# Substitutions in a nanobody against a PadR domain protein

The target was the transcription regulator PadR N-terminal domain-containing protein from Streptosporangiaceae.

Target sequence: MSLLTKPRTLAGITGTRPMRRVLLALLTDATNLSGLILSQLAGISPARVYICLDQLELEGWITGTWQNAPYPRRRFYQLTPAGWSNAYELLGLDRSEARRG

Starting nanobody, numbered sequentially: EVQLVESGGGLVQPGGSLRLSCAASGFTFSSYAMSWVRQAPGKGLEWIGRIFTDGNTSYNPSLKSLVTISRDNSKNTLYLQMNSLRAEDTATYYCAKNLTLQEVLSGENVKLYYWGQGTTVTVSS

Co-folded model of the target and the binder:
């Protein structure tokens, strides 16, 4: 347990720093987010990002679709509607922060 | 500084329609995808949909038949058209600026989304 703060849990997902970074990347306007690109964006190892993605998929926050290509195939991830809602809530977006750049 | 101000909320009867507006300032509006979300009293946030810079939209399938998102880049304004409103659509509605990949890559403590204080829609007979 973190001695500074305990990360929040919502709908089966705990907002650890790695998880929050993955959710941040999924909330952007980017498309074709593979596990390798998410690893780069979140600044964590591929092994760790796939653990995060497996948890998110199990809890229904994301879906993966396979690249329509013969080989090699990559899986691309996007937030489900519930995932969008839960990500906003879990990350604790400060509605008053619209006044800060 | 990013500012988002929602307006157009109010009391409507069931079956009615309402158009919400989101006035944006402090950033190049035309360069960002934008989202609408809502929060019913006592409930969590519900994502409604988003509009990309090219005008393409993506909606929550459960709301797709009820809502239309549009934007007017010349007025720095995002819109949400809602039709056939029901009591369960009573909520505070927020617009949000999406982040770009560059913003995520460059910031450690960057706020994830910017949104306003919301505009309240009450659907009641």
């Amino acid at each position: 347990m973190s001695l500074l703060t305990k990360p929040r849990t919502l709908a089966g997902i705990t907002g650890t720093r790695p998880m929050r970074r993955v959710l941040l990347a999924l909330l952007t306007d980017a498309t074709n987010l593979s596990g390798l690109i998410l690893s780069q964006l979140a600044g964590i190892s591929p092994a760790r990002v796939y653990i995060c993605l497996d948890q998110l998929e199990l809890e229904g926050w994301i879906t993966g679709t396979w690249q329509n290509a013969p080989y090699p195939r990559r899986r691309f991830y996007q937030l489900t509607p519930a995932g969008w809602s839960n990500a906003y809530e879990l990350l604790g977006l400060d509605r008053s922060e619209a006044r800060r750049g | 500084e990013v500012q988002l101000v929602e307006s157009g909320g109010g009391l409507v009867q069931p079956g009615g329609s309402l158009r919400l507006s989101c006035a944006a300032s402090g950033f190049t509006f035309s360069s960002y995808a934008m989202s609408w979300v809502r929060q019913a009293p006592g409930k969590g946030l519900e994502w409604i949909g988003r509009i990309f810079t090219d005008g393409n939209t993506s909606y929550n399938p459960s709301l797709k038949s009820l809502v239309t998102i549009s934007r007017d880049n010349s007025k720095n304004t995002l819109y949400l058209q809602m039709n056939s409103l029901r009591a369960e659509d009573t909520a505070t509605y927020y617009c949000a600026k999406n982040l770009t990949l560059q913003e995520v890559l460059s910031g450690e403590n960057v706020k994830l989304y910017y949104w306003g204080q919301g505009t309240t829609v009450t659907v009641s007979s």

All structures and binding outcomes are predictions drawn from modeled interfaces, not measurements.

## Y113A

The CDR3 substitution Y113A ranked level with the starting design and was not kept. Binder Tyr113 had hydrogen-bonded to the target's Leu27 backbone and packed against Leu27, Trp84, Tyr88 and Leu93. Alanine only grazed Tyr88, suggesting that the ring was dispensable despite its contacts.

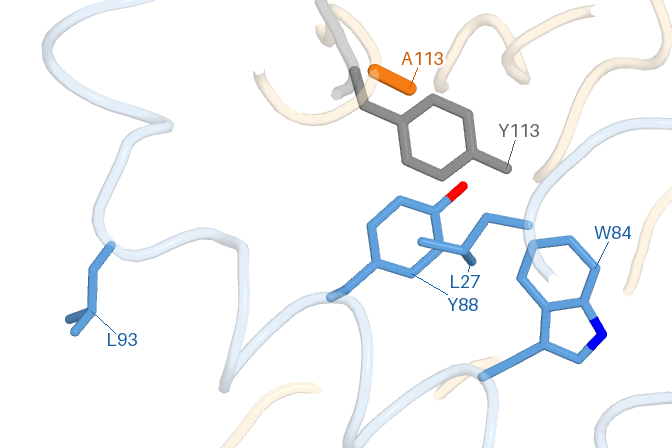
Y113A with target Leu27, Trp84, Tyr88 and Leu93, showing the old side chain in gray, the new in orange and target residues in blue. In every panel, a dashed line is a polar contact in that particular model; the text goes by what most predictions agree on, which may be fewer bonds.

## R50Y, L99R and K111H

Together, R50Y, L99R and K111H ranked far worse than the start. Binder Arg50, in CDR2, had hydrogen-bonded to the target's Thr28 backbone and rested against Trp84. In CDR3, Leu99 had shared a backbone hydrogen bond with target Asp29, and Lys111 had brushed target Glu97. The variant could not be placed reliably, leaving the cause unresolved.

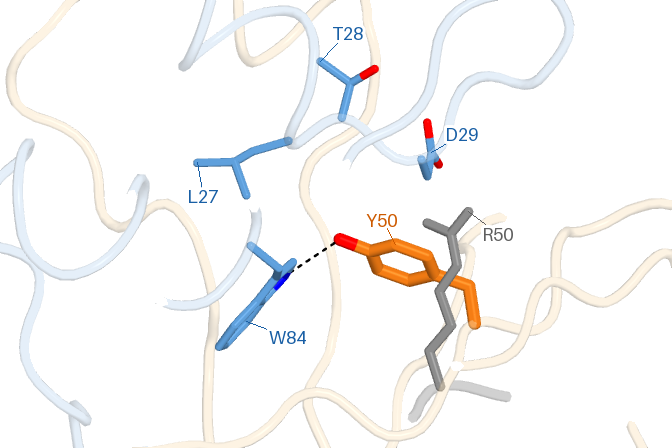
R50Y with target Thr28, Asp29 and Trp84.

## L99Q, L101W and V104D

Combining L99Q, L101W and V104D was computed to be unfavorable. Binder Leu101 had contacted target Ala30 and Leu41, and binder Val104 had met target Thr28. Added bulk and charge may have suited this largely nonpolar patch poorly, but no dependable pose emerged to confirm that.

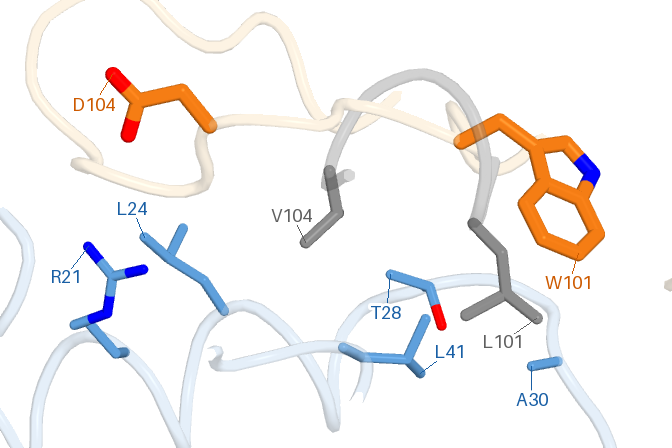
L101W and V104D with target Thr28, Ala30 and Leu41.

## V104I

On its own, V104I ranked worse. Isoleucine retained valine's contact with target Thr28 and also reached Leu24 and Leu41. These added contacts did not explain the decline, although the site may have had little room for a larger side chain.

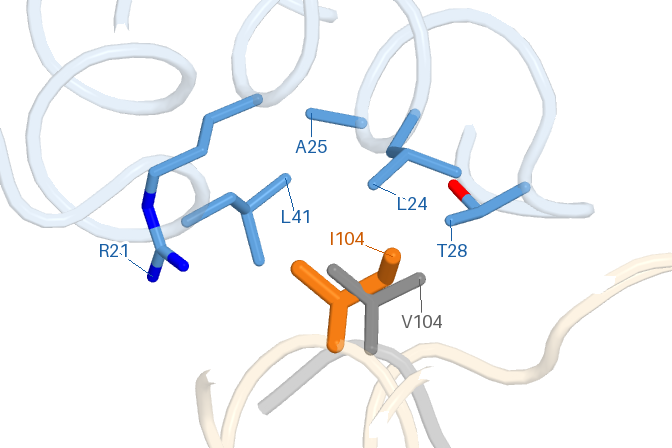
V104I with target Leu24, Thr28 and Leu41.

## Y113D

Y113D left the ranking essentially unchanged and was set aside. Aspartate gave up tyrosine's hydrogen bond and hydrophobic packing and formed no lasting target contact, again implying that the ring contributed little overall.

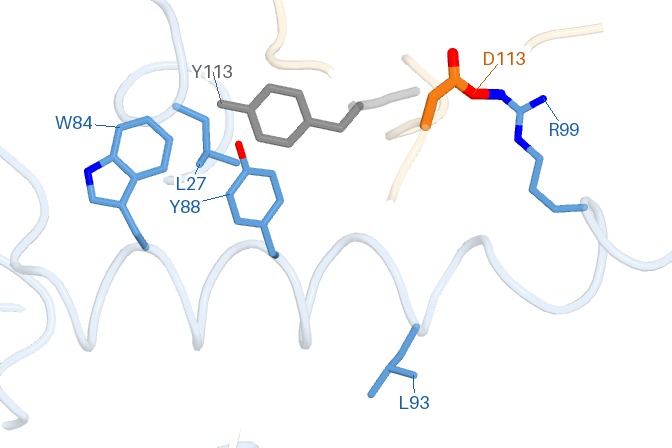
Y113D with target Leu27, Trp84, Tyr88 and Leu93.

## K111G and Y113P

The pair K111G and Y113P was computed to be unfavorable. Glycine lost lysine's marginal contact with target Glu97, while proline retained only Leu93 among tyrosine's target partners. Both substitutions alter backbone flexibility and may have disturbed CDR3, but their effects were not separated.

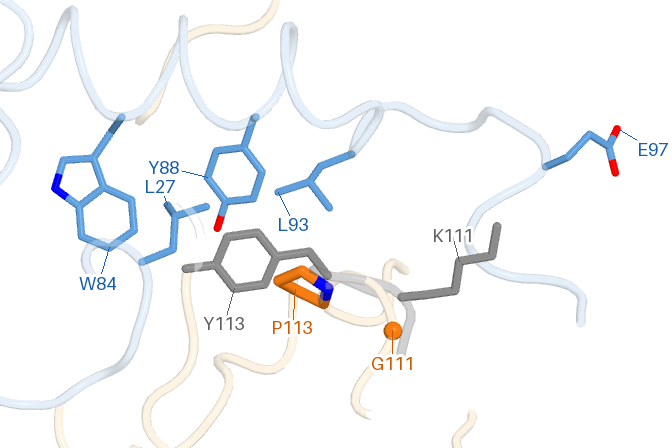
Y113P and K111G with target Tyr88, Leu93 and Glu97.

## R50D

R50D ranked far worse than the start. Arginine had engaged target Thr28 and Trp84, whereas the aspartate variant had no trustworthy pose. Repulsion from nearby target Asp29 was a plausible, unconfirmed consequence of reversing the charge.

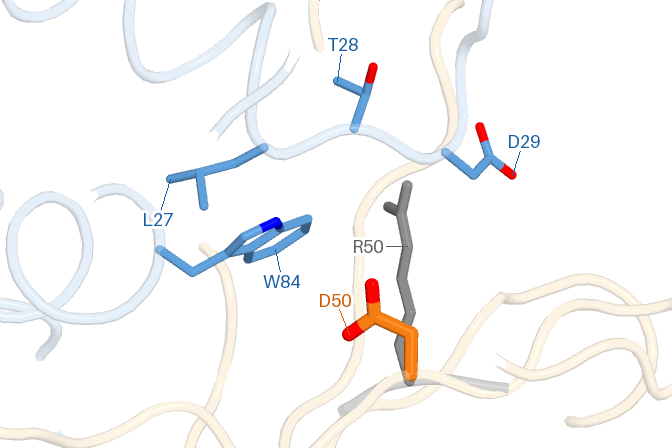
R50D laid onto the earlier design's pose, with target Thr28, Asp29 and Trp84.

## Y114F

The substitution Y114F was computed to be neutral and was not retained. Removing the hydroxyl eliminated a hydrogen bond to the backbone of target Gly101 and left no stable contact. A bond to a potentially mobile chain end was probably worth little.

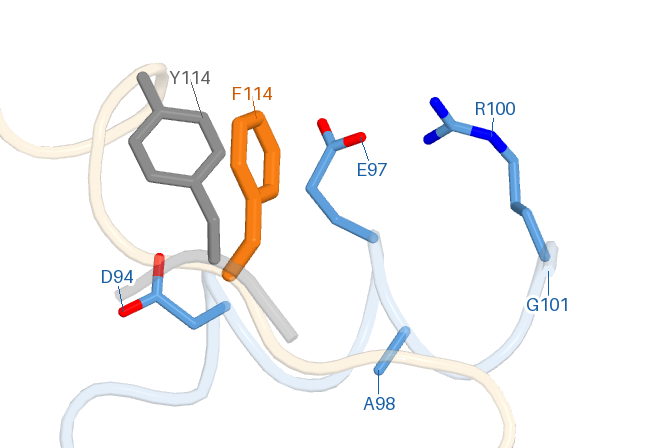
Y114F with target Glu97, Ala98 and Gly101.

## R50Q and L99Y

With R50Q and L99Y, the design ranked worse. Glutamine stayed against target Trp84 but lost the hydrogen bond to Thr28. Tyrosine exchanged the backbone bond with target Asp29 for packing against Leu24 and Leu93. The new packing apparently did not offset the losses, though neither substitution could be blamed alone.

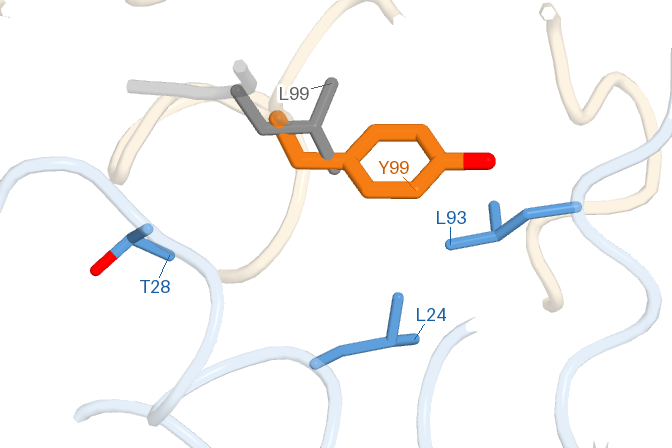
L99Y with target Leu24, Thr28 and Leu93.

## K111G and Y113D

Pairing K111G with Y113D was computed to be strongly unfavorable, and the pose was too uncertain to assign contacts. Because Y113D alone had been neutral, the result implicated the added glycine in this background, perhaps through loosening a loop already deprived of tyrosine's packing.

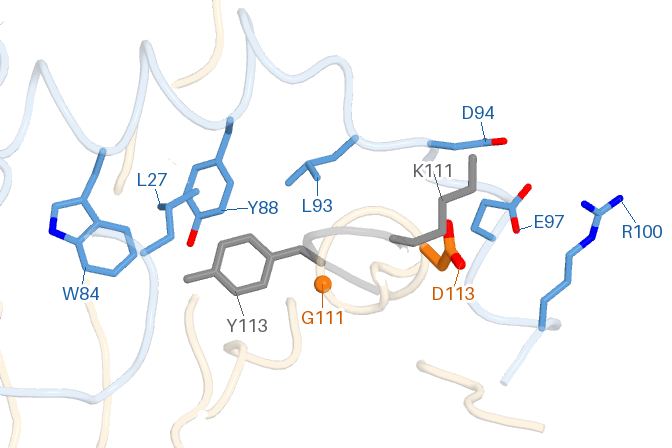
Y113D and K111G laid onto the earlier design's pose, with target Tyr88, Leu93 and Glu97.

## L105I and Y113S

L105I with Y113S ranked about the same, so the start remained the best design so far. Isoleucine preserved leucine's hydrophobic contact with target Leu41. Serine, in place of the extensively packed tyrosine, merely skimmed target Leu93 and Asp94.

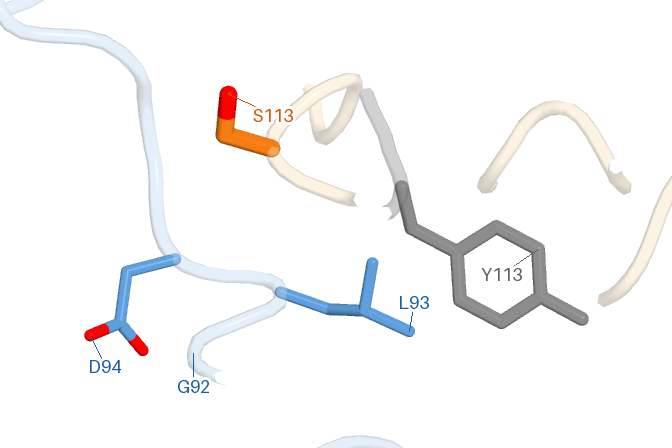
Y113S with target Gly92, Leu93 and Asp94, the old binder laid onto the new pose.

## L99P

L99P ranked better and became the best design so far. The backbone hydrogen bond with target Asp29 disappeared, and proline instead lay against target Leu24, Leu27 and Thr28. Its ring restricts the backbone, so it may have steadied CDR3 while presenting a compact nonpolar surface to those leucines.

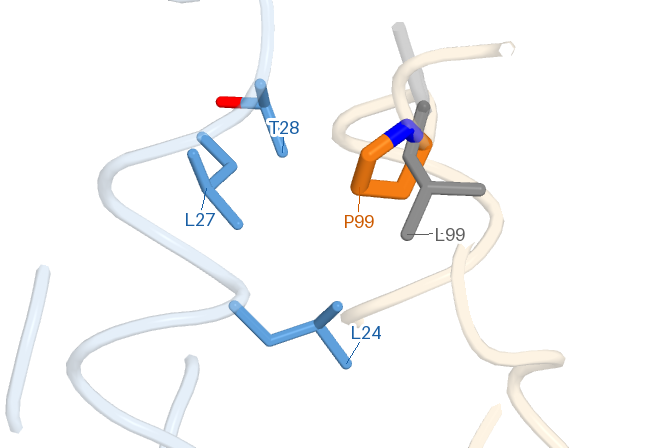
L99P with target Leu24, Leu27 and Thr28.

## V110P, K111G and Y113P

Added to the L99P design, V110P, K111G and Y113P were computed to be favorable and were carried forward. A faint contact with target Leu24 passed from binder position 110 to 111. Pro113 met target Tyr88 and Leu91, where tyrosine in this background had met only Tyr88.

Two of these substitutions had ranked worse together earlier. Their value therefore seemed to depend on Pro99, Pro110 or both, possibly through loop shape.

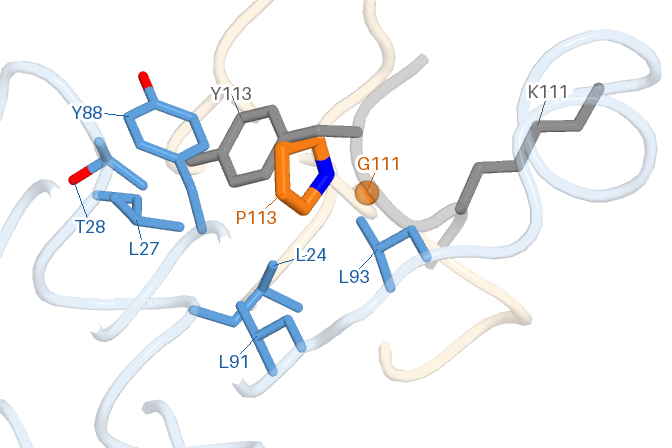
Y113P and K111G with target Leu24, Tyr88 and Leu91.

## F29I and R50S

F29I with R50S ranked better than the best design so far, and both were kept. Binder position 29, in CDR1, had no persistent target contact before or after. Serine lost arginine's bond to target Thr28 and only grazed Trp84. Meanwhile, binder Phe52 gained packing against target Trp84, and binder Thr53 gained a hydrogen bond to target Asp29.

A small, uncharged residue at position 50 may have let CDR2 settle closer, although this step did not isolate either substitution.

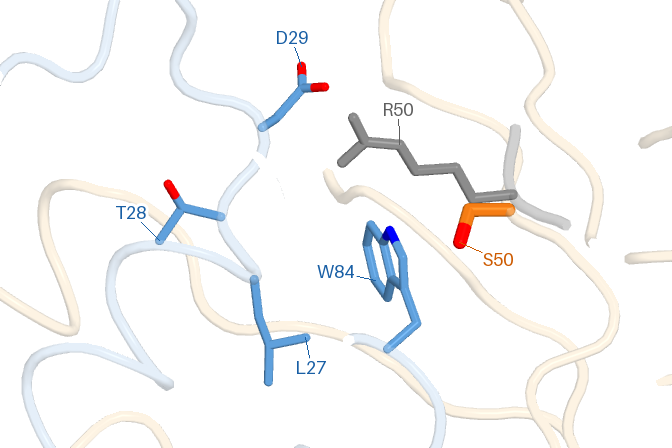
R50S with target Thr28, Asp29 and Trp84.

## F52M

F52M ranked level with the best design so far and was not adopted. Methionine contacted target Asp29 and Trp84 as phenylalanine had, suggesting that nonpolar bulk sufficed without an aromatic ring.

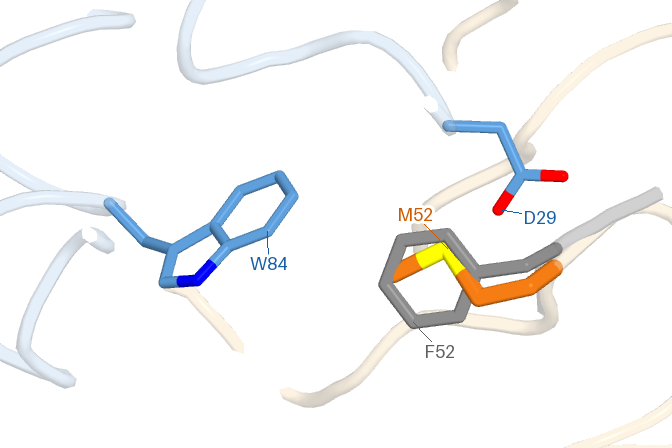
F52M with target Asp29 and Trp84.

## N98M and V104Y

The combination of N98M and V104Y ranked far worse and was discarded. Methionine packed against target Leu27, Trp84 and Tyr88 but lacked asparagine's hydrogen bond to Tyr88. Binder Val104 had made a backbone hydrogen bond to target Arg21 and nestled among Leu24, Ala25 and Leu41. Tyrosine instead met target Leu24, Leu91 and Leu93, bonding to the Leu91 backbone.

The pose shifted, and binder Ser35 also lost its hydrogen bond to target Tyr88. Crowding at position 104, the lost polar contacts or both may have been responsible.

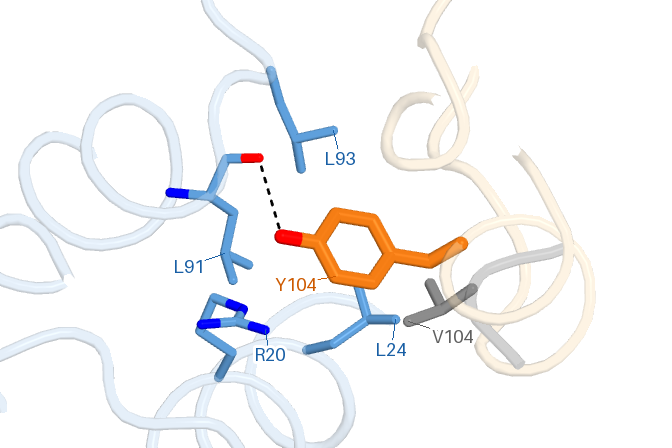
V104Y with target Leu24, Leu91 and Leu93, the old binder laid onto the new pose.

## The final design

The overall best design carried F29I, R50S, L99P, V110P, K111G and Y113P. It ranked far better than the start, and its interface was predicted with confidence.

Final sequence: EVQLVESGGGLVQPGGSLRLSCAASGFTISSYAMSWVRQAPGKGLEWIGSIFTDGNTSYNPSLKSLVTISRDNSKNTLYLQMNSLRAEDTATYYCAKNPTLQEVLSGENPGLPYWGQGTTVTVSS

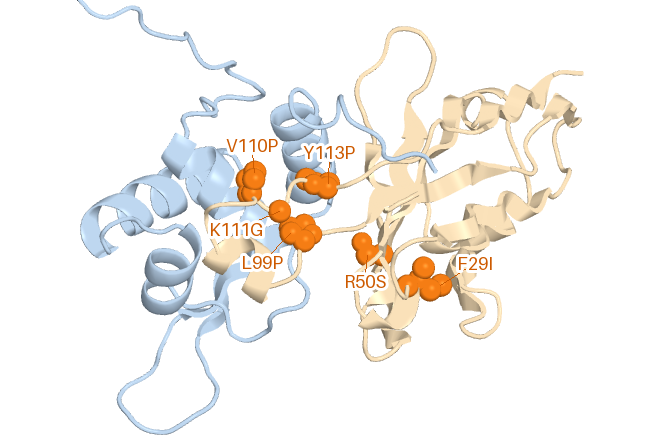
The final complex, with the target pale blue, the binder pale orange and side chains differing from the start as orange spheres.

## What the predictions favored

In the model, binder framework residues Val37, Leu45, Trp47 and Trp115 covered the target helix bearing Trp84 and Tyr88, although none was varied. Binder Ser35 and Asn98 supplied hydrogen bonds to target Tyr88, while binder Leu101, Val104 and Leu105 gathered around target Leu41.

The predictions favored proline at binder position 99 and, alongside it, the set of Pro110, Gly111 and Pro113. They preferred compact valine at 104 and tolerated either leucine or isoleucine at 105. In CDR2, they favored serine at 50, tested only with Ile29, and accepted phenylalanine or methionine at 52, with Thr53 bonding to target Asp29.

They disfavored aspartate at 50, larger residues at 104, and the Gly111 combinations lacking Pro99 and Pro110. Overall, compact nonpolar packing and a suitably shaped CDR3 appeared to matter more for predicted binding than simply adding contacts.